A phenylalanine stands out from a helix of the ribonuclease P protein component, offering a binder an aromatic surface to lean on. Beside it lie strands bearing more hydrophobic side chains, edged by lysines and arginines. Here we compare a series of nanobody variants against this site. All structures and effects come from computation, and none has been measured at the bench.

The target sequence is: MSNTVPTTPNARFTKEQRLLTPTAFREVFDAPERKLHQSHLMAFVRTNTHEQPRVGMAITKRKVPTAVTRNLIKRQIREQFRVKAFSLENKDVVFIIKNSVKGLSNKELKTEINNIFKKIEKK

The starting nanobody is: QLQLVESGGGLVQAGGSMRLSCAASGSSDLDLYGWHRQAPGKQRELVAAILDDFTAYDDSVKGRFTISRDNTKNTVYLQMNSLKVEDTAVYYCARDNFEEPKGYDYWGQGTQVTVSS

Computed backbone of the complex, before any changes:
């Protein structure tokens, strides 16, 4: 029984190896085209030459001390990226936590992430 | 108010080591710092970046250069080991405190690094 569903290149974008590599982080940090702000999060955005979107995360222990919260943020970014990947064109996006997320609800965090992706979709 | 002052450049033999320092006044722990270099006739390029404890490197220096930060001194370092003639360039410290919509917000004056064979 052969698998005729496209399960590798477009199936989930769940392969974290499609996230930014260390070299790709350097490229985005070298010349970010846009900086998209929310109250607690921001993202650097750069057009890439790989003909698909990629997402990376610089979520540090200093800004987000608990591993539970760090993993929650990463999961929410990955899930929203997967859902929106088709509409993100060939953009590299690096999420950064610029202010403490203490007291920020999961719903508010999800909203900030969503707002950033929406701004990327609008160009 | 904010100033970036590089130091530590100079002449070094190939295979040698050198440490550059970038002292920053009025800095935030969360700012993105980068060491960039510009070789004669080339574009300025990012060599290494640090944001808090997150670091990134250009492939040409990975394993040889280490970027680090001393928060008590508000100083960012670039430790350069196994230097090659190709590393010869003016090295600039840059800081992004996320106020400008693009690029880095502040640049140092640069320090020359010359690697002789």
């Amino acid at each position: 029984m052969s698998n005729t569903v496209p399960t590798t290149p477009n199936a989930r974008f769940t392969k974290e190896q499609r996230l930014l590599t260390p070299t790709a982080f350097r490229e985005v940090f070298d010349a970010p085209e846009r900086k998209l702000h929310q109250s607690h999060l921001m993202a650097f955005v750069r057009t890439n030459t790989h003909e698909q979107p990629r997402v990376g995360m610089a979520i540090t222990k200093r800004k987000v001390p608990t591993a539970v919260t760090r993993n929650l943020i990463k999961r929410q970014i990955r899930e929203q990226f997967r859902v929106k990947a088709f509409s993100l064109e060939n953009k590299d996006v690096v999420f950064i936590i610029k202010n403490s997320v203490k007291g920020l609800s999961n719903k508010e965090l999800k909203t900030e992430i969503n707002n950033i992706f929406k701004k990327i979709e609008k160009k | 108010q904010l100033q970036l002052v590089e130091s530590g450049g100079g002449l070094v033999q190939a295979g040698g080591s050198m440490r550059l320092s970038c002292a920053a006044s009025g800095s935030s722990d969360l700012d993105l710092y980068g060491w960039h270099r510009q070789a004669p006739g080339k574009q300025r390029e990012l060599v290494a970046a640090i944001l808090d404890d997150f670091t990134a490197y250009d492939d040409s220096v990975k394993g040889r250069f280490t970027i680090s930060r001393d928060n008590t001194k508000n100083t960012v370092y670039l430790q350069m080991n196994s230097l090659k003639v190709e590393d010869t360039a003016v090295y600039y410290c840059a800081r992004d405190n996320f106020e400008e919509p693009k690029g880095y917000d502040y640049w140092g004056q640069g320090t020359q690094v010359t690697v002789s064979s």

Residues are numbered sequentially along each chain, not by an antibody scheme. Each design is made from, and compared with, the running best, initially the starting nanobody.

## Design 1: D52G

The binder's D52, in CDR2, hydrogen-bonds to target T60 and rests against T60 and R62. With glycine here, the modelled interaction gets weaker, so aspartate stays. The variant cannot be placed reliably on the target, but removing the side chain presumably loosens the hold on this loop.

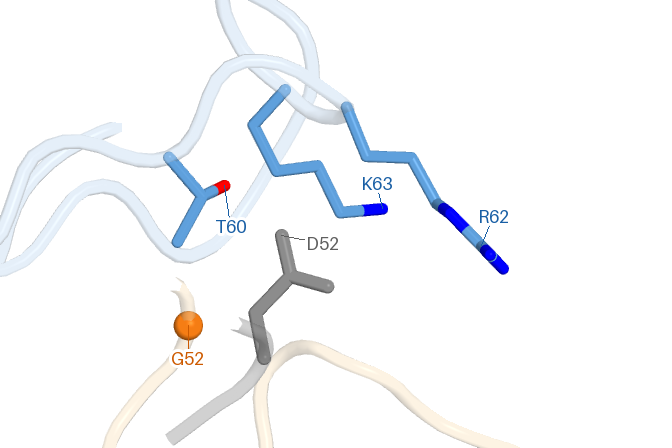
D52G near target T60, R62 and K63, with the old side chain in gray, the new residue in orange and target residues in blue. The close-ups each come from a single predicted structure, whose polar contacts are dashed; the text goes by what most predictions agree on, which may be fewer bonds.

## Design 2: D52S

Serine offers a small polar replacement for the same aspartate beside target T60 and R62. Again the modelled interaction weakens, and the substitution is dropped. No dependable pose emerges, so we can only infer that a hydroxyl is a poor stand-in for a carboxylate beside a basic loop.

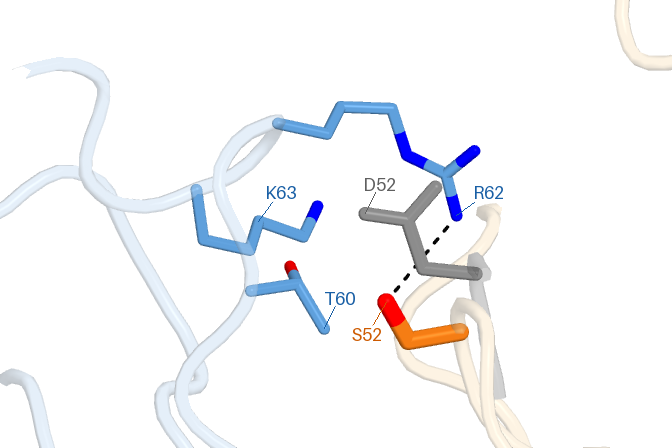
D52S beside target T60, R62 and K63.

## Design 3: Y33W

Y33, in the binder's CDR1, has no consistent contact with the target. Changing it to tryptophan strengthens the modelled interaction, and W33 joins the running best. The new ring has no steady partner on the target either, so contacts do not explain the gain. It may help support the binder's own loops.

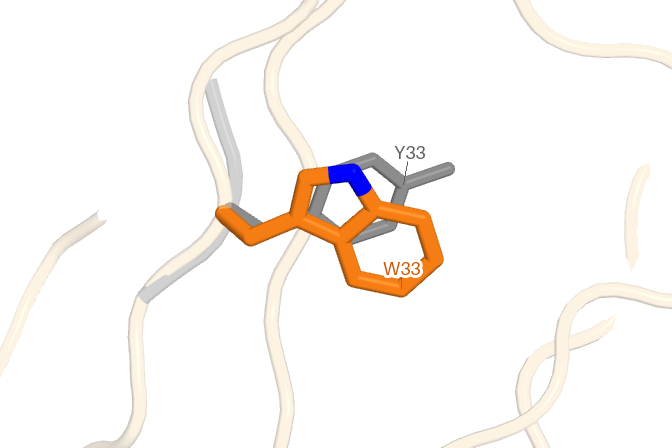
Y33W, with no target residue near enough to draw.

## Design 4: F98L/Y104W

These substitutions are both in CDR3. The binder's F98 lies against target M42 and F44 and makes a backbone hydrogen bond to H37, while its Y104 hydrogen-bonds to the backbone of target F29, the prominent helix phenylalanine. The modelled interaction becomes much stronger, and both changes carry forward.

L98 keeps the contacts of F98. W104 leans on target F29 and bonds to the backbone of F29 and D30. Nearby, binder N97 gains a backbone hydrogen bond to target K35 and binder E99 a salt bridge to target K98, while some other contacts lapse. CDR3 seems to settle more favorably, though this design cannot divide the credit.

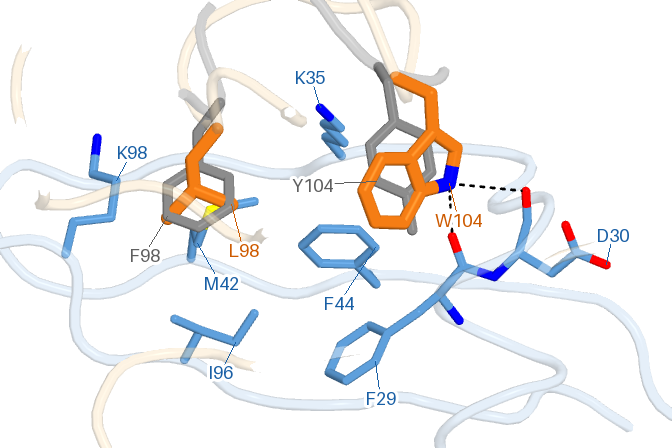
F98L/Y104W among target F29, D30, K35, M42, F44, I96 and K98.

## Design 5: D52E

In the running best, binder D52 also forms salt bridges with target R62 and K63. Lengthening it to glutamate leaves the modelled interaction about the same, so D52 remains. E52 keeps the hydrogen bond to target T60 and the bridge to K63, though not the bridge to R62. Taken with glycine and serine, this suggests that charge matters more than exact length.

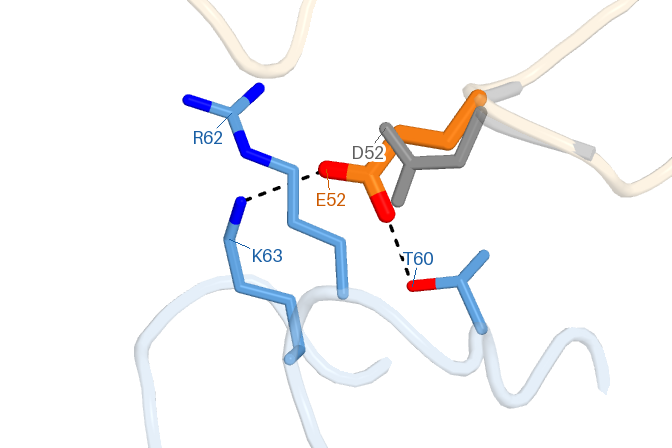
D52E alongside target T60, R62 and K63.

## Design 6: L98S

Serine replaces the binder leucine that covers target M42 and F44. The modelled interaction gets much weaker, and leucine is retained. S98 preserves the backbone hydrogen bond to target H37 but loses the hydrophobic contacts, and binder N97 and E99 lose their links to target K35 and K98. This patch probably needs a nonpolar side chain over it.

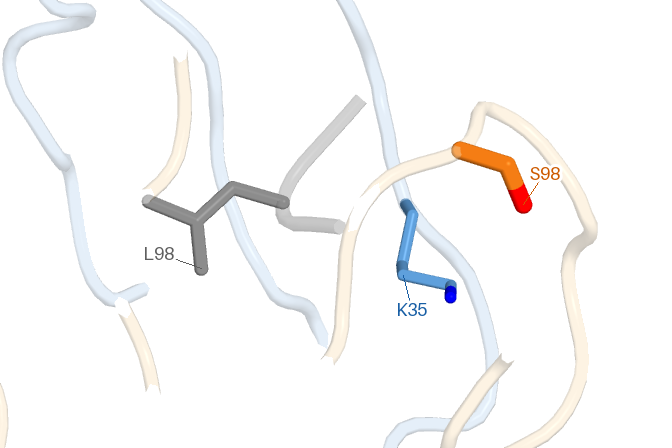
L98S near target K35, with the old binder laid onto the new pose.

## Design 7: L98F

This design restores phenylalanine in place of the leucine on target M42 and F44, leaving binder W104 alone. The result is a weaker modelled interaction, so L98 stays and earns some credit for design 4. F98 touches the same residues, but the bonds from binder N97 and E99 give way to backbone bonds from binder P101 and G103 to target K35. Leucine's smaller, branched shape may let the loop sit better.

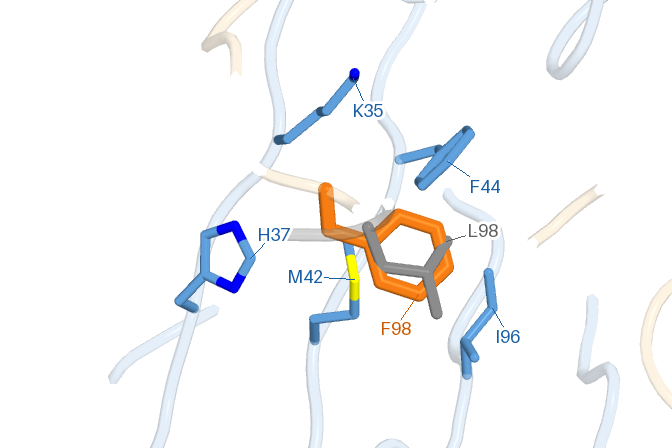
L98F with target K35, H37, M42, F44 and I96.

## Design 8: L51I

The binder's L51, in CDR2, sits against target I96. Its isomer isoleucine makes no real difference to the modelled interaction and is not adopted. I51 only grazes target A58, T60 and I96, which suggests that snug contact with I96 is dispensable here.

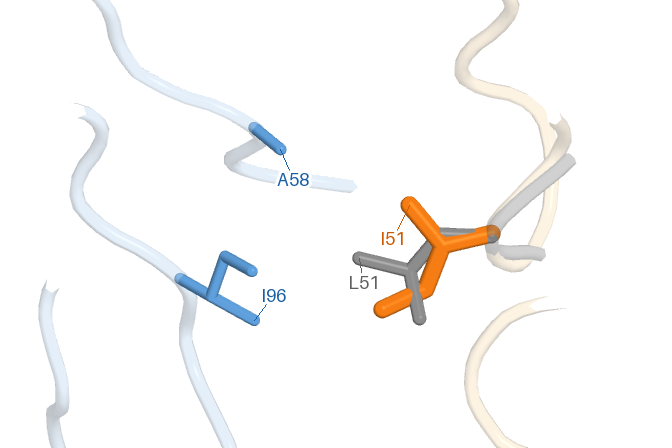
L51I next to target A58 and I96.

## Design 9: L32I

The same swap now comes in CDR1, where binder L32 contacts target F29 and F44. The modelled interaction gets stronger, making this the running best. I32 keeps only the F44 contact, but binder D29 now nestles against target R62 and K63 and makes a backbone hydrogen bond to K63. Branching closer to the backbone may shift CDR1 toward that loop.

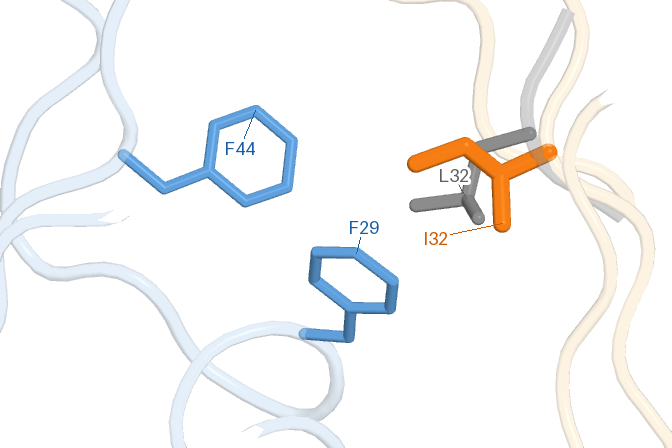
L32I beside target F29 and F44.

## Design 10: F54R

Arginine replaces F54, a CDR2 ring lodged among target F25, F29 and A58. This weakens the modelled interaction sharply, and F54 is kept. R54 still touches target F25 and hydrogen-bonds to the backbone of M57, but leaves F29 and A58. That bond probably cannot repay the cost of putting a charge in a hydrophobic patch.

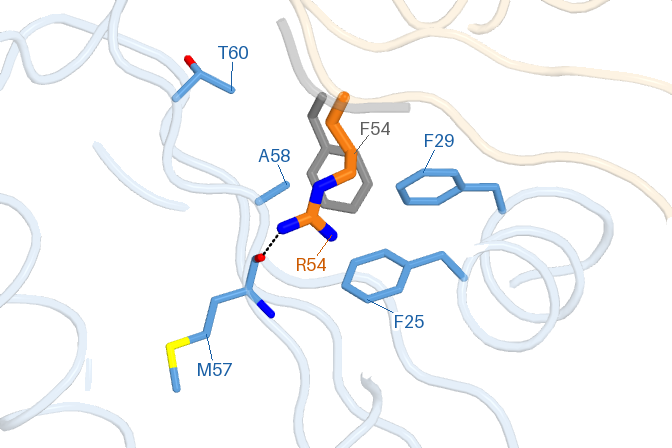
F54R among target F25, F29, M57, A58 and T60.

## Design 11: D52S

Serine is tried again on the updated binder, where D52 hydrogen-bonds to target T60 and pairs with the charges of R62 and K63. This time the modelled interaction is much weaker, and aspartate remains. S52 touches target T60 and hydrogen-bonds to R62, but the salt bridges vanish and binder D29 loses contacts with the same loop. Negative charge again looks like the missing ingredient.

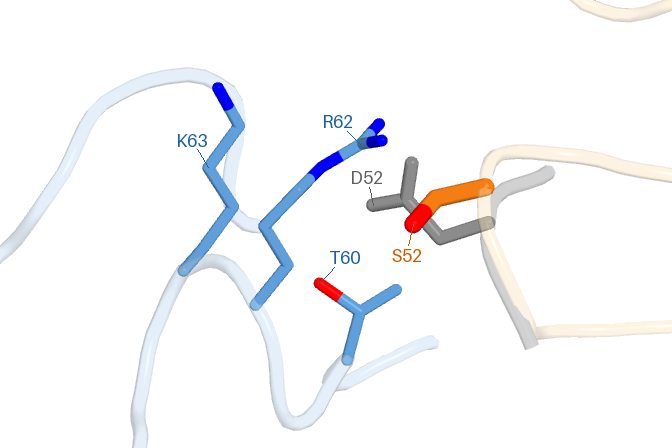
D52S facing target T60, R62 and K63.

## Design 12: G103T

G103, in the binder's CDR3, only brushes target K35. Threonine brings a stronger modelled interaction and is carried forward. T103 rests on target P32, a surface glycine has no side chain to reach. It may also help by making CDR3 less flexible.

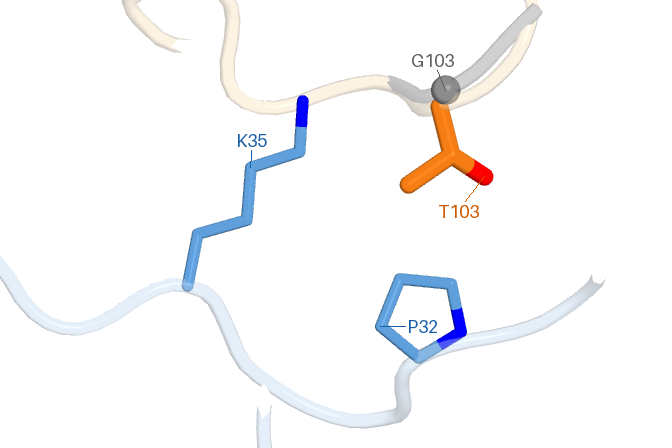
G103T near target P32 and K35.

## Design 13: D96K

Binder D96, in CDR3, forms a salt bridge with target K35, and lysine reverses its charge. The modelled interaction gets much weaker, leaving the running best unchanged. The variant's position is too uncertain to read contacts from, but replacing an attraction with repulsion between lysines is the likely cause.

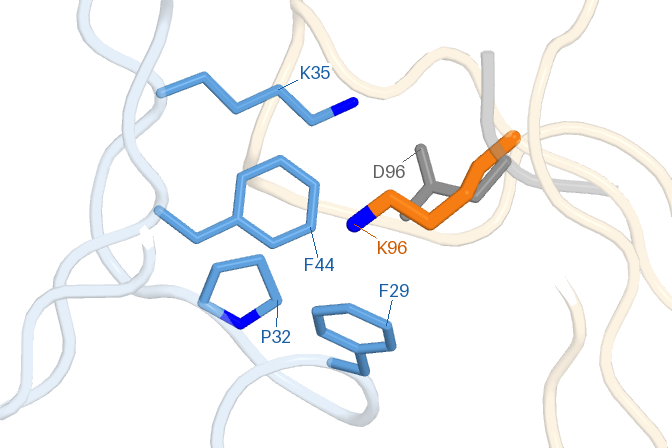
D96K laid onto the earlier design's pose, with target F29, P32, K35 and F44.

## Design 14: L51S

Serine replaces binder L51, which by now makes only glancing contact with target T60 and I96. A much weaker modelled interaction follows, so leucine stays. There is no trustworthy pose, and such light contacts hardly explain the loss. Since isoleucine is tolerated, hydrophobic bulk here may support the shape of CDR2.

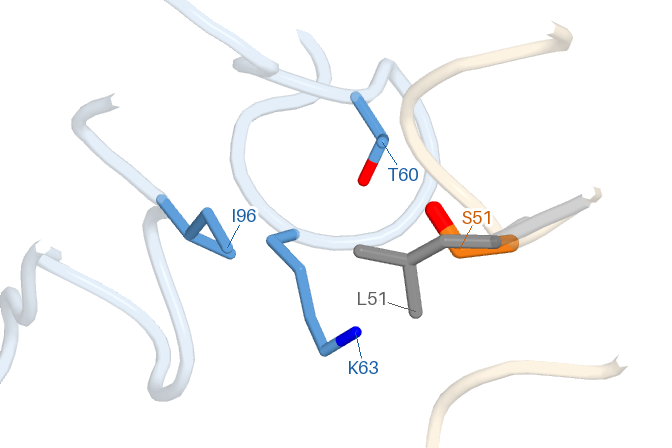
L51S laid onto the earlier design's pose, with target T60, K63 and I96.

## Design 15: D29Y/D53N

In CDR1, binder D29 makes a salt bridge to target R62 and a backbone hydrogen bond to K63. In CDR2, binder D53 lies along target T60 and K61 and bonds to the K61 backbone. Replacing both acids weakens the modelled interaction greatly, and neither substitution is kept.

Y29 merely rests against target R62, N53 only skims target T60, and binder D52 loses its bridge to R62. Less negative charge beside this basic loop is a plausible cause, though the separate effects are unknown.

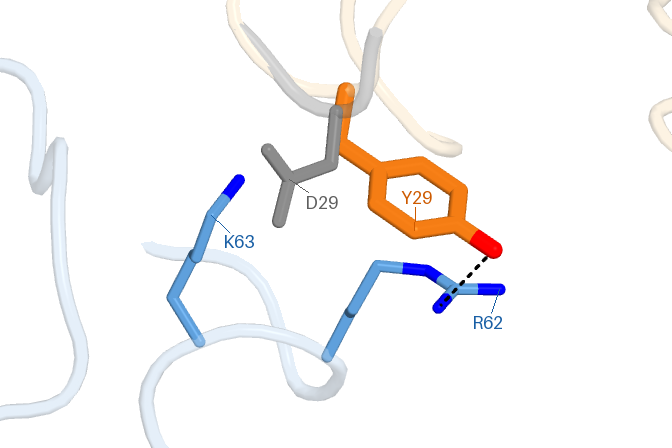
D29Y beside target R62 and K63.

## Design 16: L30Y/F54V

Binder L30, in CDR1, touches target K98, while binder F54 spans target F25, F29 and A58. With tyrosine and valine in their places, the modelled interaction is weaker, and the pair is set aside. Y30 still meets target K98, but V54 reaches only A58 and T60. The lost aromatic contacts are the likelier cause, in line with F54R, although L30Y may contribute.

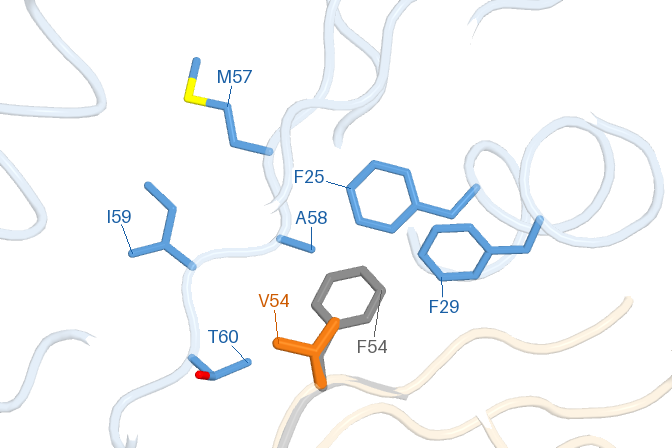
F54V among target F25, F29, M57, A58, I59 and T60.

## Design 17: A56Y

The binder's small A56, in CDR2, is just within reach of target F25, R26 and F29. Enlarging it to tyrosine makes the modelled interaction weaker, so alanine stays. Y56 presses against target P22, F25 and R26 and bonds to the P22 backbone. Other hydrogen bonds also form, but those from binder L46, D59 and W104 to target R26, T23 and F29, respectively, disappear. The bulky ring may nudge the binder out of its seat on the helix.

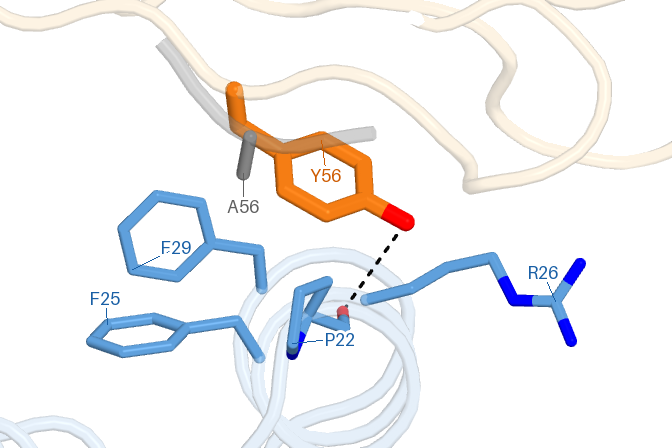
A56Y against target P22, F25, R26 and F29.

## What this target wants

The best design overall is design 12, which carries L32I/Y33W/F98L/G103T/Y104W. Its modelled interaction is much stronger than the starting nanobody's, and its interface is predicted with confidence.

Its sequence is: QLQLVESGGGLVQAGGSMRLSCAASGSSDLDIWGWHRQAPGKQRELVAAILDDFTAYDDSVKGRFTISRDNTKNTVYLQMNSLKVEDTAVYYCARDNLEEPKTWDYWGQGTQVTVSS

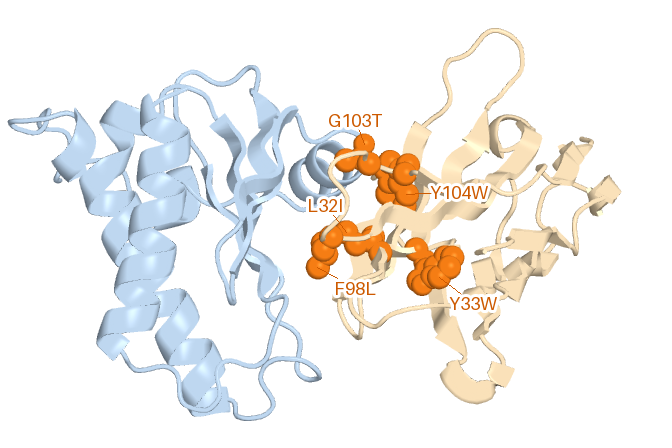
The whole final complex, with the target pale blue, the binder pale orange and side chains that differ from the start as orange spheres.

The predictions favor a well-fitted hydrophobic center. That means an aromatic ring at binder position 54 against target F25 and F29, leucine at 98 over target M42, F44 and I96, and isoleucine at 32 beside target F44. Threonine at 103 adds contact with target P32. Binder W104 bonds to the target helix backbone, though it is never tested alone. The models also prefer tryptophan at 33 and leucine or isoleucine at 51, despite little direct contact.

Around that center, they favor acids facing the target's basic residues: aspartate or glutamate at binder position 52 for the loop from T60 to K63, probably helped by binder D29 and D53, and aspartate at 96 for target K35. They argue against removing or reversing those charges, putting serine at 51 or 98 or arginine at 54, and adding aromatic bulk at 56 or 98.